# A nanobody against a DUF2914 domain-containing protein from Acidobacteriota

Target sequence: MIASMRSRWVLAACLVPLSFPLSAEESPLKATEVEVCEEIVDRACQGASRSFGPDVELVTFLTRIEGATGEAYVTHVWTFEGREVRRVKLPVKTSTYRTWSSKRVKGAPGKWRVEVLDPLGRSLGLVDFVVEPPREGP

Starting nanobody, numbered sequentially along the chain: QVQLAESGGGLVQPGGSLRLSCSASGGGGRLYQMGWYRQAPGKQRELVASILLFRGGATNYADSVKGRFTISRDNVEKRVYLEMNNLKPEDTAVYYCNADDGDSQYWGQGTQVTVSS

Predicted structure:
């Protein structure tokens, strides 16, 4: 029931305007590190960059989240050329927590953004990056 | 498309142990992460454990299972395991294998784990 109706327009209308004043002060979460890279090793970004070659298969967004006082979550939102293409909900526990998501980017040269949101949809941080176009082939 | 096959669920007494297994097939071998989620009746599906399929093999665990559950992977096959020790009634749920290729997530059919005296 809720699953089929939660995408309906009534719920969308309730999402938009009236929650601003109080809910902005209610989220304790902060992102103290945001990075994009090719690979995670020992819970750290390897190959951190804002520009990736055409042969890179995956880009990973690492976020360090602080301020959780119990079970909480953040959401990573991946955007390609202004369109959302992936959304990943990630649990966050304790007062400091590193978490990550990845997105396949091979074959999608252009402008990318990945953003981390708190449970209220407020942006905690973002990274813009580019994937370079392929070299002229043989 | 990636197909996931789980096994190892069942009925066990509190304090007991189970080992879940999940194998992935299809999809051309492009998975970057596998893991386990669980869903109890009337609850949302929640992460239990995940593991990167890269060399580092970084893992994540839900706080409720740390020290009791261990996720591991087979170095040769696309297979992950969840060893569940010291099981508690609150671990009762359907356990779903999950895989992620950086575009989509894939889910198994689920295997029931019941912890009851």
């Amino acid at each position: 029931m809720i699953a089929s109706m939660r995408s309906r327009w009534v719920l969308a209308a309730c999402l938009v305007p009236l929650s601003f004043p109080l809910s902005a002060e209610e989220s304790p979460l902060k992102a103290t590190e945001v990075e994009v890279c090719e690979e995670i090793v020992d819970r750290a970004c390897q190959g951190a960059s804002r520009s990736f070659g055409p042969d890179v298969e995956l880009v990973t967004f690492l976020t360090r989240i602080e301020g959780a006082t119990g079970e909480a979550y953040v959401t990573h939102v991946w955007t390609f050329e202004g369109r959302e293409v992936r959304r990943v909900k990630l649990p966050v526990k304790t007062s400091t927590y590193r978490t990550w998501s990845s997105k396949r980017v091979k074959g999608a040269p252009g402008k990318w953004r990945v953003e981390v949101l708190d449970p209220l949809g407020r942006s905690l941080g973002l990274v813009d990056f580019v994937v370079e176009p392929p070299r002229e082939g043989p | 498309q990636v197909q996931l096959a789980e096994s190892g669920g069942g009925l066990v007494q509190p304090g007991g142990s189970l080992r879940l297994s999940c194998s992935a097939s299809g999809g051309g071998g492009r998975l970057y992460q596998m893991g386990w989620y669980r869903q109890a009746p009337g609850k949302q599906r929640e992460l239990v454990a995940s593991i990167l399929l890269f060399r580092g093999g970084a893992t994540n665990y839900a706080d409720s299972v740390k020290g009791r559950f261990t996720i591991s992977r087979d170095n040769v096959e696309k297979r992950v395991y969840l060893e569940m020790n010291n099981l508690k009634p609150e671990d009762t749920a359907v356990y779903y294998c999950n895989a992620d290729d950086g575009d989509s997530q894939y889910w198994g059919q689920g295997t029931q784990v019941t912890v009851s005296s």

All structures and binding effects here are computed rather than measured, and may be mistaken.

## The CDR loops and the target's basic residues

Predicted binding after p.Ala58Tyr + p.Asp100Ile + p.Gly102Tyr is greatly reduced. In the starting binder, Ala58 rests against target Trp100, Asp100 forms a salt bridge with target Arg86, and Gly102 makes a backbone-to-backbone hydrogen bond with target Arg104. The variant cannot be placed reliably on the target. Lost charge or added bulk could be responsible, but the swaps cannot be separated. The starting sequence remains the working design.

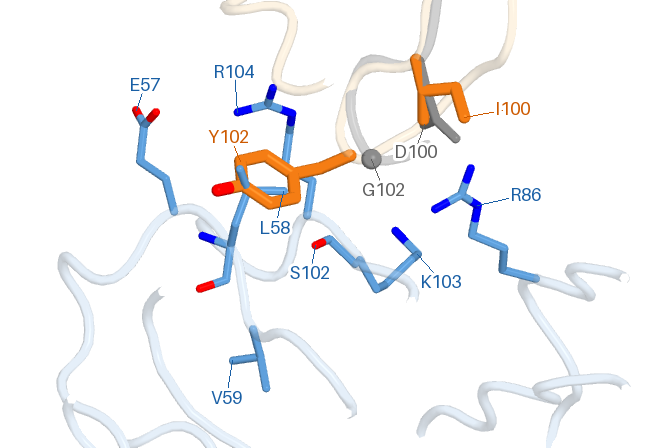
Binder swaps p.Gly102Tyr + p.Asp100Ile are laid onto the earlier pose, with old side chains gray, new ones orange, and target residues, including Arg86 and Arg104, blue. The close-ups each come from a single predicted structure, whose polar contacts are dashed; the text goes by what most predictions agree on, which may be fewer bonds.

Put simply, p.Tyr32Lys + p.Leu52Met is predicted to make the binder stick far less tightly. Binder Tyr32 lies against target Leu58 and Ser102 and hydrogen-bonds to the latter's backbone, while binder Leu52 meets target Ile40 and Trp100. No dependable arrangement emerges after the swaps. Trading a ring for a flexible, charged chain may spoil the packing, although methionine could also contribute.

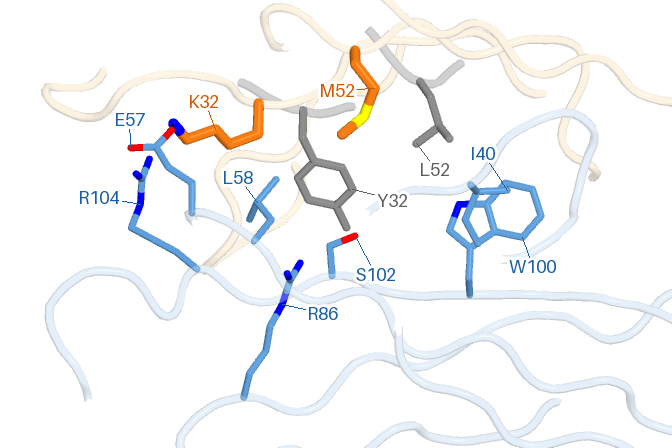
Binder swaps p.Tyr32Lys + p.Leu52Met appear with target Ile40, Leu58, Trp100 and Ser102.

The swap p.Asp101Ala sharply weakens computed affinity. Binder Asp101 hydrogen-bonds to target Arg104 through its backbone, which alanine also has, yet the variant finds no convincing binding position. The contacts do not explain this; the aspartate may help shape CDR3 or complement the nearby positive charge.

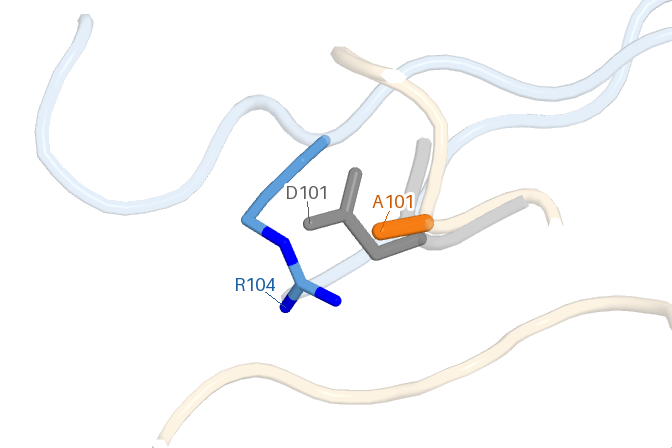
Binder swap p.Asp101Ala is laid onto the earlier pose beside target Arg104.

In the prediction, p.Tyr32Ile + p.Asp103Tyr seems to diminish affinity greatly. The binder gives up the ring that meets target Leu58 and Ser102, along with the carboxylate that pairs with target Lys103 and Arg104. Either loss could matter, and the new complex is too uncertain to read. None of the swaps so far is carried forward.

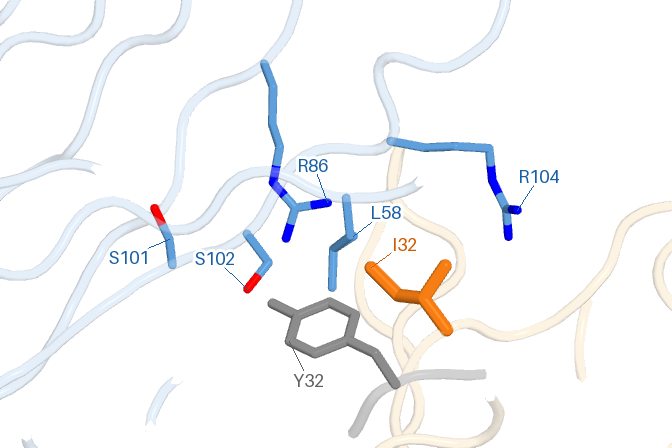
Binder swap p.Tyr32Ile is shown near target Leu58, Ser102 and Arg104.

## CDR2 and the framework

Binding after p.Thr59Gln is predicted to be about unchanged. The backbone of binder Thr59 hydrogen-bonds to target Arg43, whereas glutamine has no lasting partner. The binder shifts, losing some packing against target Pro91 and Trp100 and bringing its Lys66 near the like-charged target Arg43. In exchange, binder Glu46 pairs with target Lys93 and binder Asn60 meets target Trp100. Gains and losses plausibly cancel, and the swap is not kept.

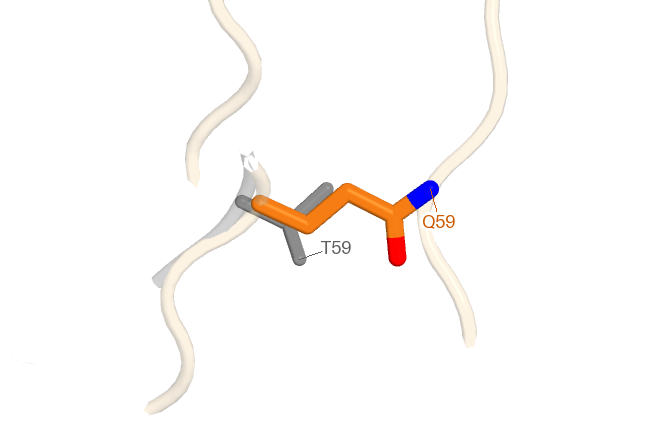
Binder swap p.Thr59Gln is shown with the old binder laid onto the new pose and no target residue near enough to draw.

With p.Phe54Trp + p.Ala58Gly, the binder is expected to stick more tightly. Its Trp54 lies against target Leu58, as phenylalanine does, while Gly58 leaves target Trp100 and only grazes target Ile40. The binder repositions: its Tyr32 trades target Ser102 for a hydrogen bond to target Glu57, and its Leu47 leaves target Pro91. In the framework, the Gln44 backbone bonds to target Glu71 and Glu46 pairs with target Lys93. The benefit may come from this new seating, and neither swap can claim it alone. This variant becomes the working design.

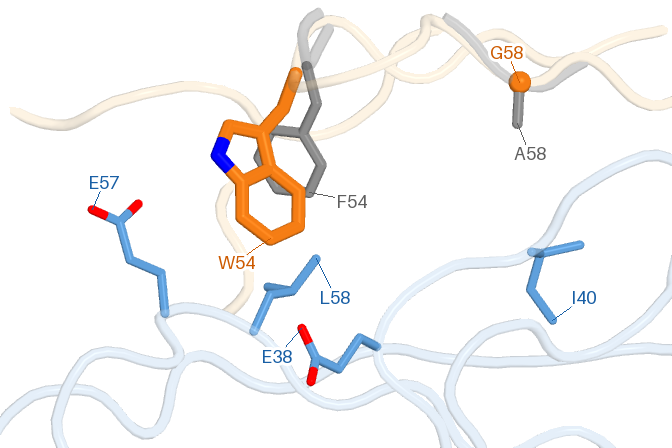
Binder swaps p.Phe54Trp + p.Ala58Gly appear near target Ile40, Glu57 and Leu58, with the old binder laid onto the new pose.

The combination p.Trp54Tyr + p.Thr59Asp + p.Asp101Gly severely weakens modelled affinity. In the working design, Trp54 touches target Leu58, Thr59 has no stable contact, and the Asp101 backbone bonds to target Arg104. The variant has no trustworthy placement and is dropped. The earlier alanine result makes losing binder Asp101 a plausible cause, without clearing the other swaps.

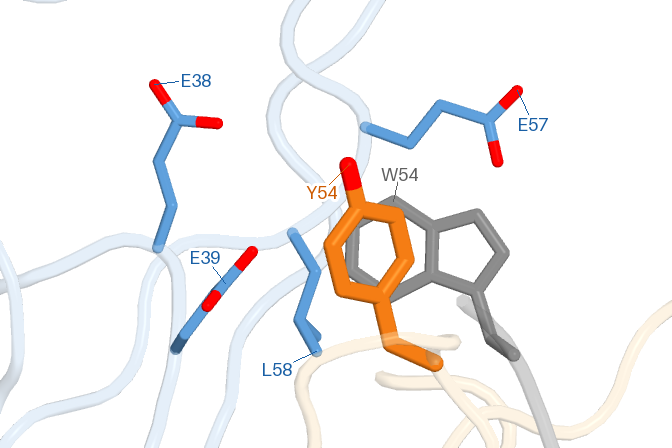
Binder swap p.Trp54Tyr is shown with target Glu38, Glu39, Glu57 and Leu58.

## CDR1 and CDR3

The swap p.Gln33Arg seems to diminish predicted affinity. Binder Gln33 hydrogen-bonds to target Trp100, but arginine only brushes that residue and target Ser102. Binder Asn60 also loses its packing against target Arg43. The longer, charged side chain probably fits this spot less well than a neutral amide, and glutamine stays.

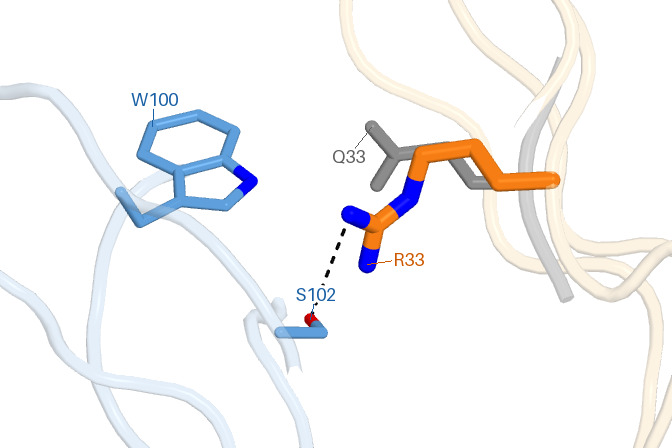
Binder swap p.Gln33Arg sits beside target Trp100 and Ser102.

Computed binding after p.Asp100Pro falls steeply. Proline cannot reproduce the salt bridge between binder Asp100 and target Arg86, and no well-defined complex results. Because proline also restricts the backbone, the cause could be loop shape as well as charge. The working design keeps aspartate.

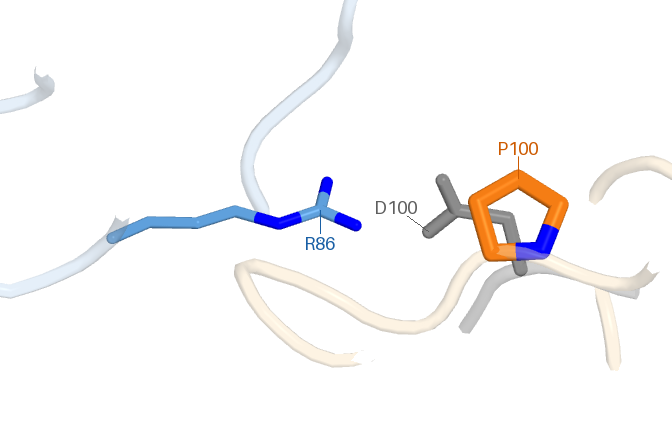
Binder swap p.Asp100Pro is laid onto the earlier pose next to target Arg86.

In short, p.Tyr32Asn + p.Arg55Gly makes the modelled binder hold less tightly. Its Asn32 still touches target Leu58 and hydrogen-bonds to target Ser102, but lacks tyrosine's contacts with target Glu57 and Arg104. In CDR2, Gly55 gives up a salt bridge with target Glu38 and scarcely reaches target Glu39. Binder Leu52 gains packing against target Ile40, while binder Asp103 loses its salt bridge with target Arg104. The smaller side chains apparently lose more than they recover, and neither is kept.

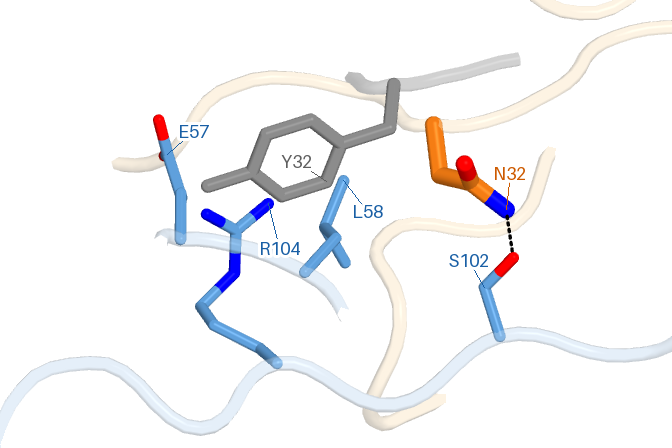
Binder swap p.Tyr32Asn appears with target Glu57, Leu58, Ser102 and Arg104.

The swap p.Gly102Arg greatly weakens expected affinity. Binder Gly102 pairs its backbone with that of target Arg104, and with arginine the binding position becomes unclear. Tyrosine here, alongside other swaps, fares similarly, which suggests that this close approach needs glycine's small size or flexibility. Repulsion from the basic target strand may add to the problem. Glycine is retained.

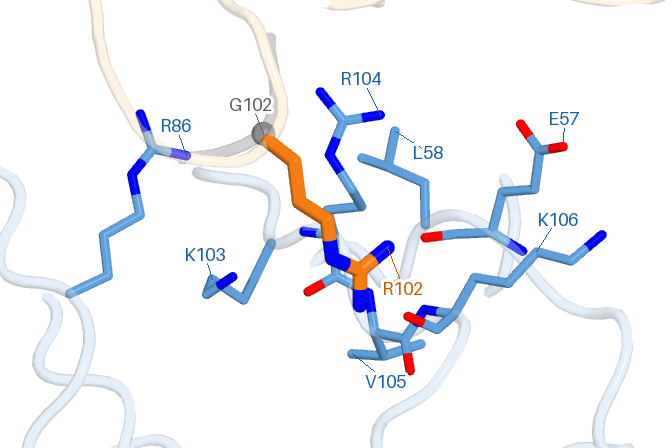
Binder swap p.Gly102Arg is laid onto the earlier pose near target Arg86, Lys103, Arg104 and Lys106.

## CDR2 and the target surface around Ile40

Predicted binding after p.Leu52Asn + p.Trp54Leu + p.Gln105Glu is greatly improved. Where binder Leu52 only skims target Glu39 and Ile40, asparagine packs against Glu39 and hydrogen-bonds to it and to the Ile40 backbone. Binder Leu54 has just light contact with target Glu57 and Leu58, and binder position 105 stays at the fringe of target Arg86 and Val88.

Elsewhere, binder Thr59 pairs backbones with target Asp42, binder Asn60 bonds to the target Ile40 backbone, and binder Leu47 meets target Trp100. Binder Asp101 loses its backbone bond to target Arg104, so that bond appears dispensable. Closer pairing along CDR2 may explain the gain, though no swap is isolated. All three enter the working design.

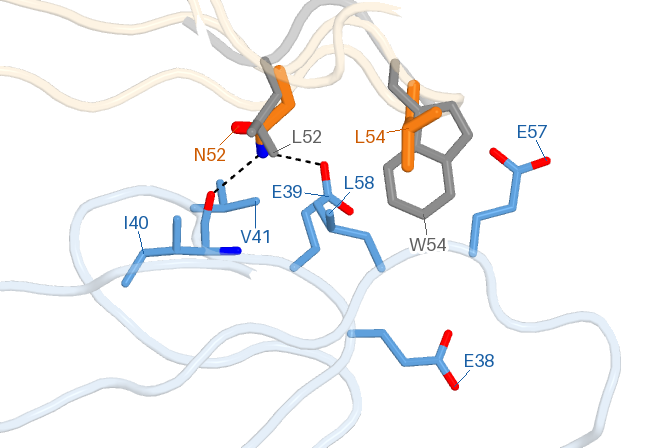
Binder swaps p.Leu52Asn + p.Trp54Leu are shown with target Glu39, Ile40, Glu57 and Leu58.

The swap p.Asn52Phe seems to enhance computed affinity. Asparagine's hydrogen bonds go, but the ring lies across target Glu39, Ile40 and Leu58. Target Glu39 finds other partners, accepting hydrogen bonds from the backbones of binder Gly56 and Gly58 and touching binder Leu54. Phenylalanine probably covers a nonpolar patch while the loop backbone satisfies the acid beside it. The swap is carried forward.

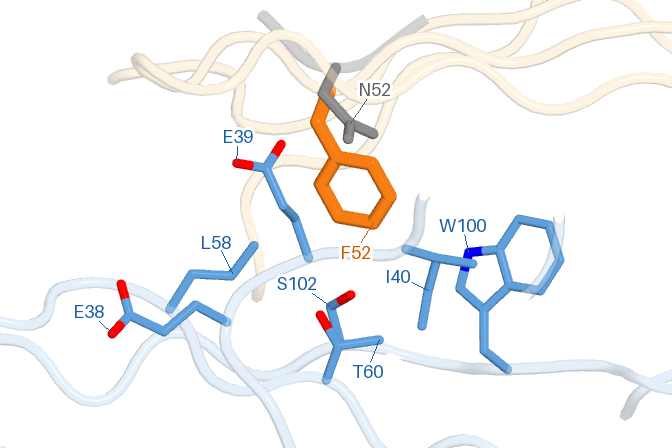
Binder swap p.Asn52Phe appears among target Glu39, Ile40, Leu58 and Trp100.

Put simply, p.Phe52Lys is predicted to loosen the binder's grip greatly. Lysine forms a salt bridge with target Glu39 and a hydrogen bond to the target Ile40 backbone, but the ring's packing is gone and the binder moves. Its Arg30 and Tyr32 lose their contacts with target Glu57. Binder Tyr32 meets target Ser102 instead, and binder Arg30 gains a backbone bond to target Arg104 while approaching its like charge. New polar contacts appear not to repay the lost packing, so phenylalanine stays.

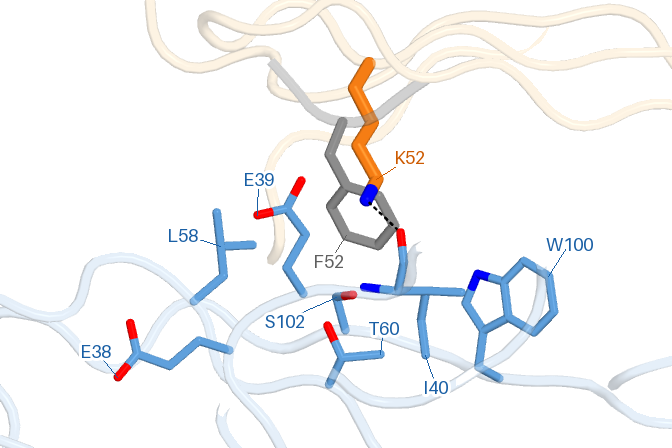
Binder swap p.Phe52Lys is shown with target Glu39, Ile40, Leu58 and Trp100.

The combination p.Phe52Trp + p.Asp100Lys + p.Glu105Phe sharply weakens predicted affinity. It enlarges the ring against target Glu39, Ile40 and Leu58, reverses the charge paired with target Arg86, and replaces a glutamate that hardly reaches that arginine. No reliable complex emerges. Charge repulsion is a likely contributor, but tryptophan's own fit remains unknown. The variant is set aside.

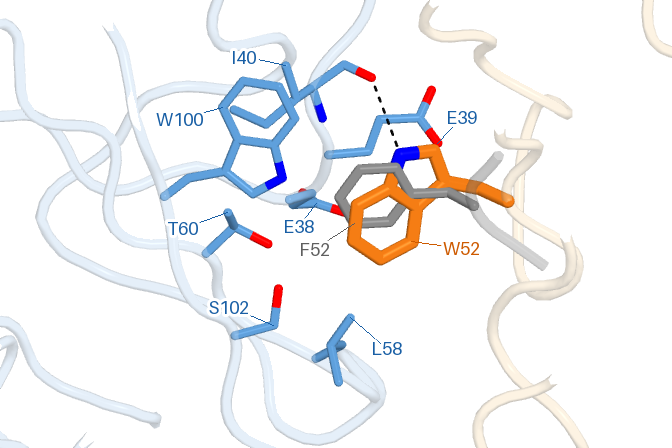
Binder swap p.Phe52Trp sits near target Glu39, Ile40, Leu58 and Trp100.

The pair p.Arg30Gln + p.Thr59Ile seems to leave modelled affinity roughly intact. Binder Arg30 forms a salt bridge with target Glu57, which glutamine only grazes. Binder Ile59 keeps threonine's backbone bond with target Asp42, as suits a contact that does not use the side chain. Both positions look tolerant, unless the swaps offset each other, and the working design is unchanged.

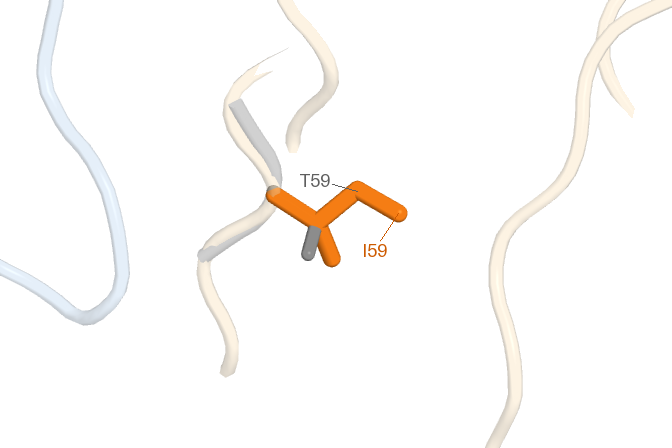
Binder swap p.Thr59Ile is shown with no target residue close enough to include.

## The whole interface

The best design carries p.Leu52Phe + p.Phe54Leu + p.Ala58Gly + p.Gln105Glu. It is predicted to bind far better than the starting nanobody, with a confidently modelled interface.

Final sequence: QVQLAESGGGLVQPGGSLRLSCSASGGGGRLYQMGWYRQAPGKQRELVASIFLLRGGGTNYADSVKGRFTISRDNVEKRVYLEMNNLKPEDTAVYYCNADDGDSEYWGQGTQVTVSS

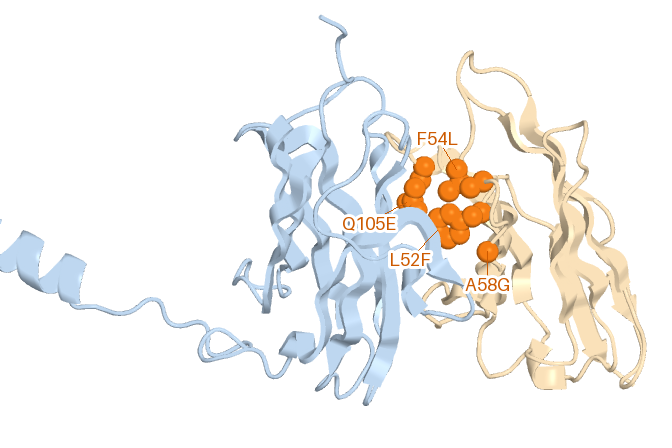
The final complex shows the target in pale blue and the binder in pale orange, with side chains that differ from the start as orange spheres.

The predictions favor a CDR2 that combines nonpolar packing with backbone hydrogen bonds. Phenylalanine at binder position 52 covers target Ile40 and Leu58 and does better than asparagine or lysine. Binder Gly56, Gly57 and Gly58 offer their backbones to target Glu39, and binder residues 59 to 61 continue the bonding along target Ile40, Asp42 and Arg43. The framework takes part too, with Leu47 against target Trp100, Glu46 paired with target Lys93, and Lys66 with target Asp42.

In CDR1, they favor Tyr32 against target Glu57, Leu58 and Arg104, and the neutral amide of Gln33 beside target Trp100. In CDR3, they favor acids around a glycine: Asp100 for target Arg86, Asp103 for target Lys103 and Arg104, and Gly102 for close backbone pairing. Binder Asp101 is worth keeping even though its role is unexplained.

Binder positions 30 and 59 appear more forgiving, and position 54 need not be aromatic. The changes to avoid, on these predictions, are removing the CDR3 aspartates, adding bulk at binder position 102, giving up the ring at 32, and placing a positive charge at 33 or 52, even where it offers a new salt bridge.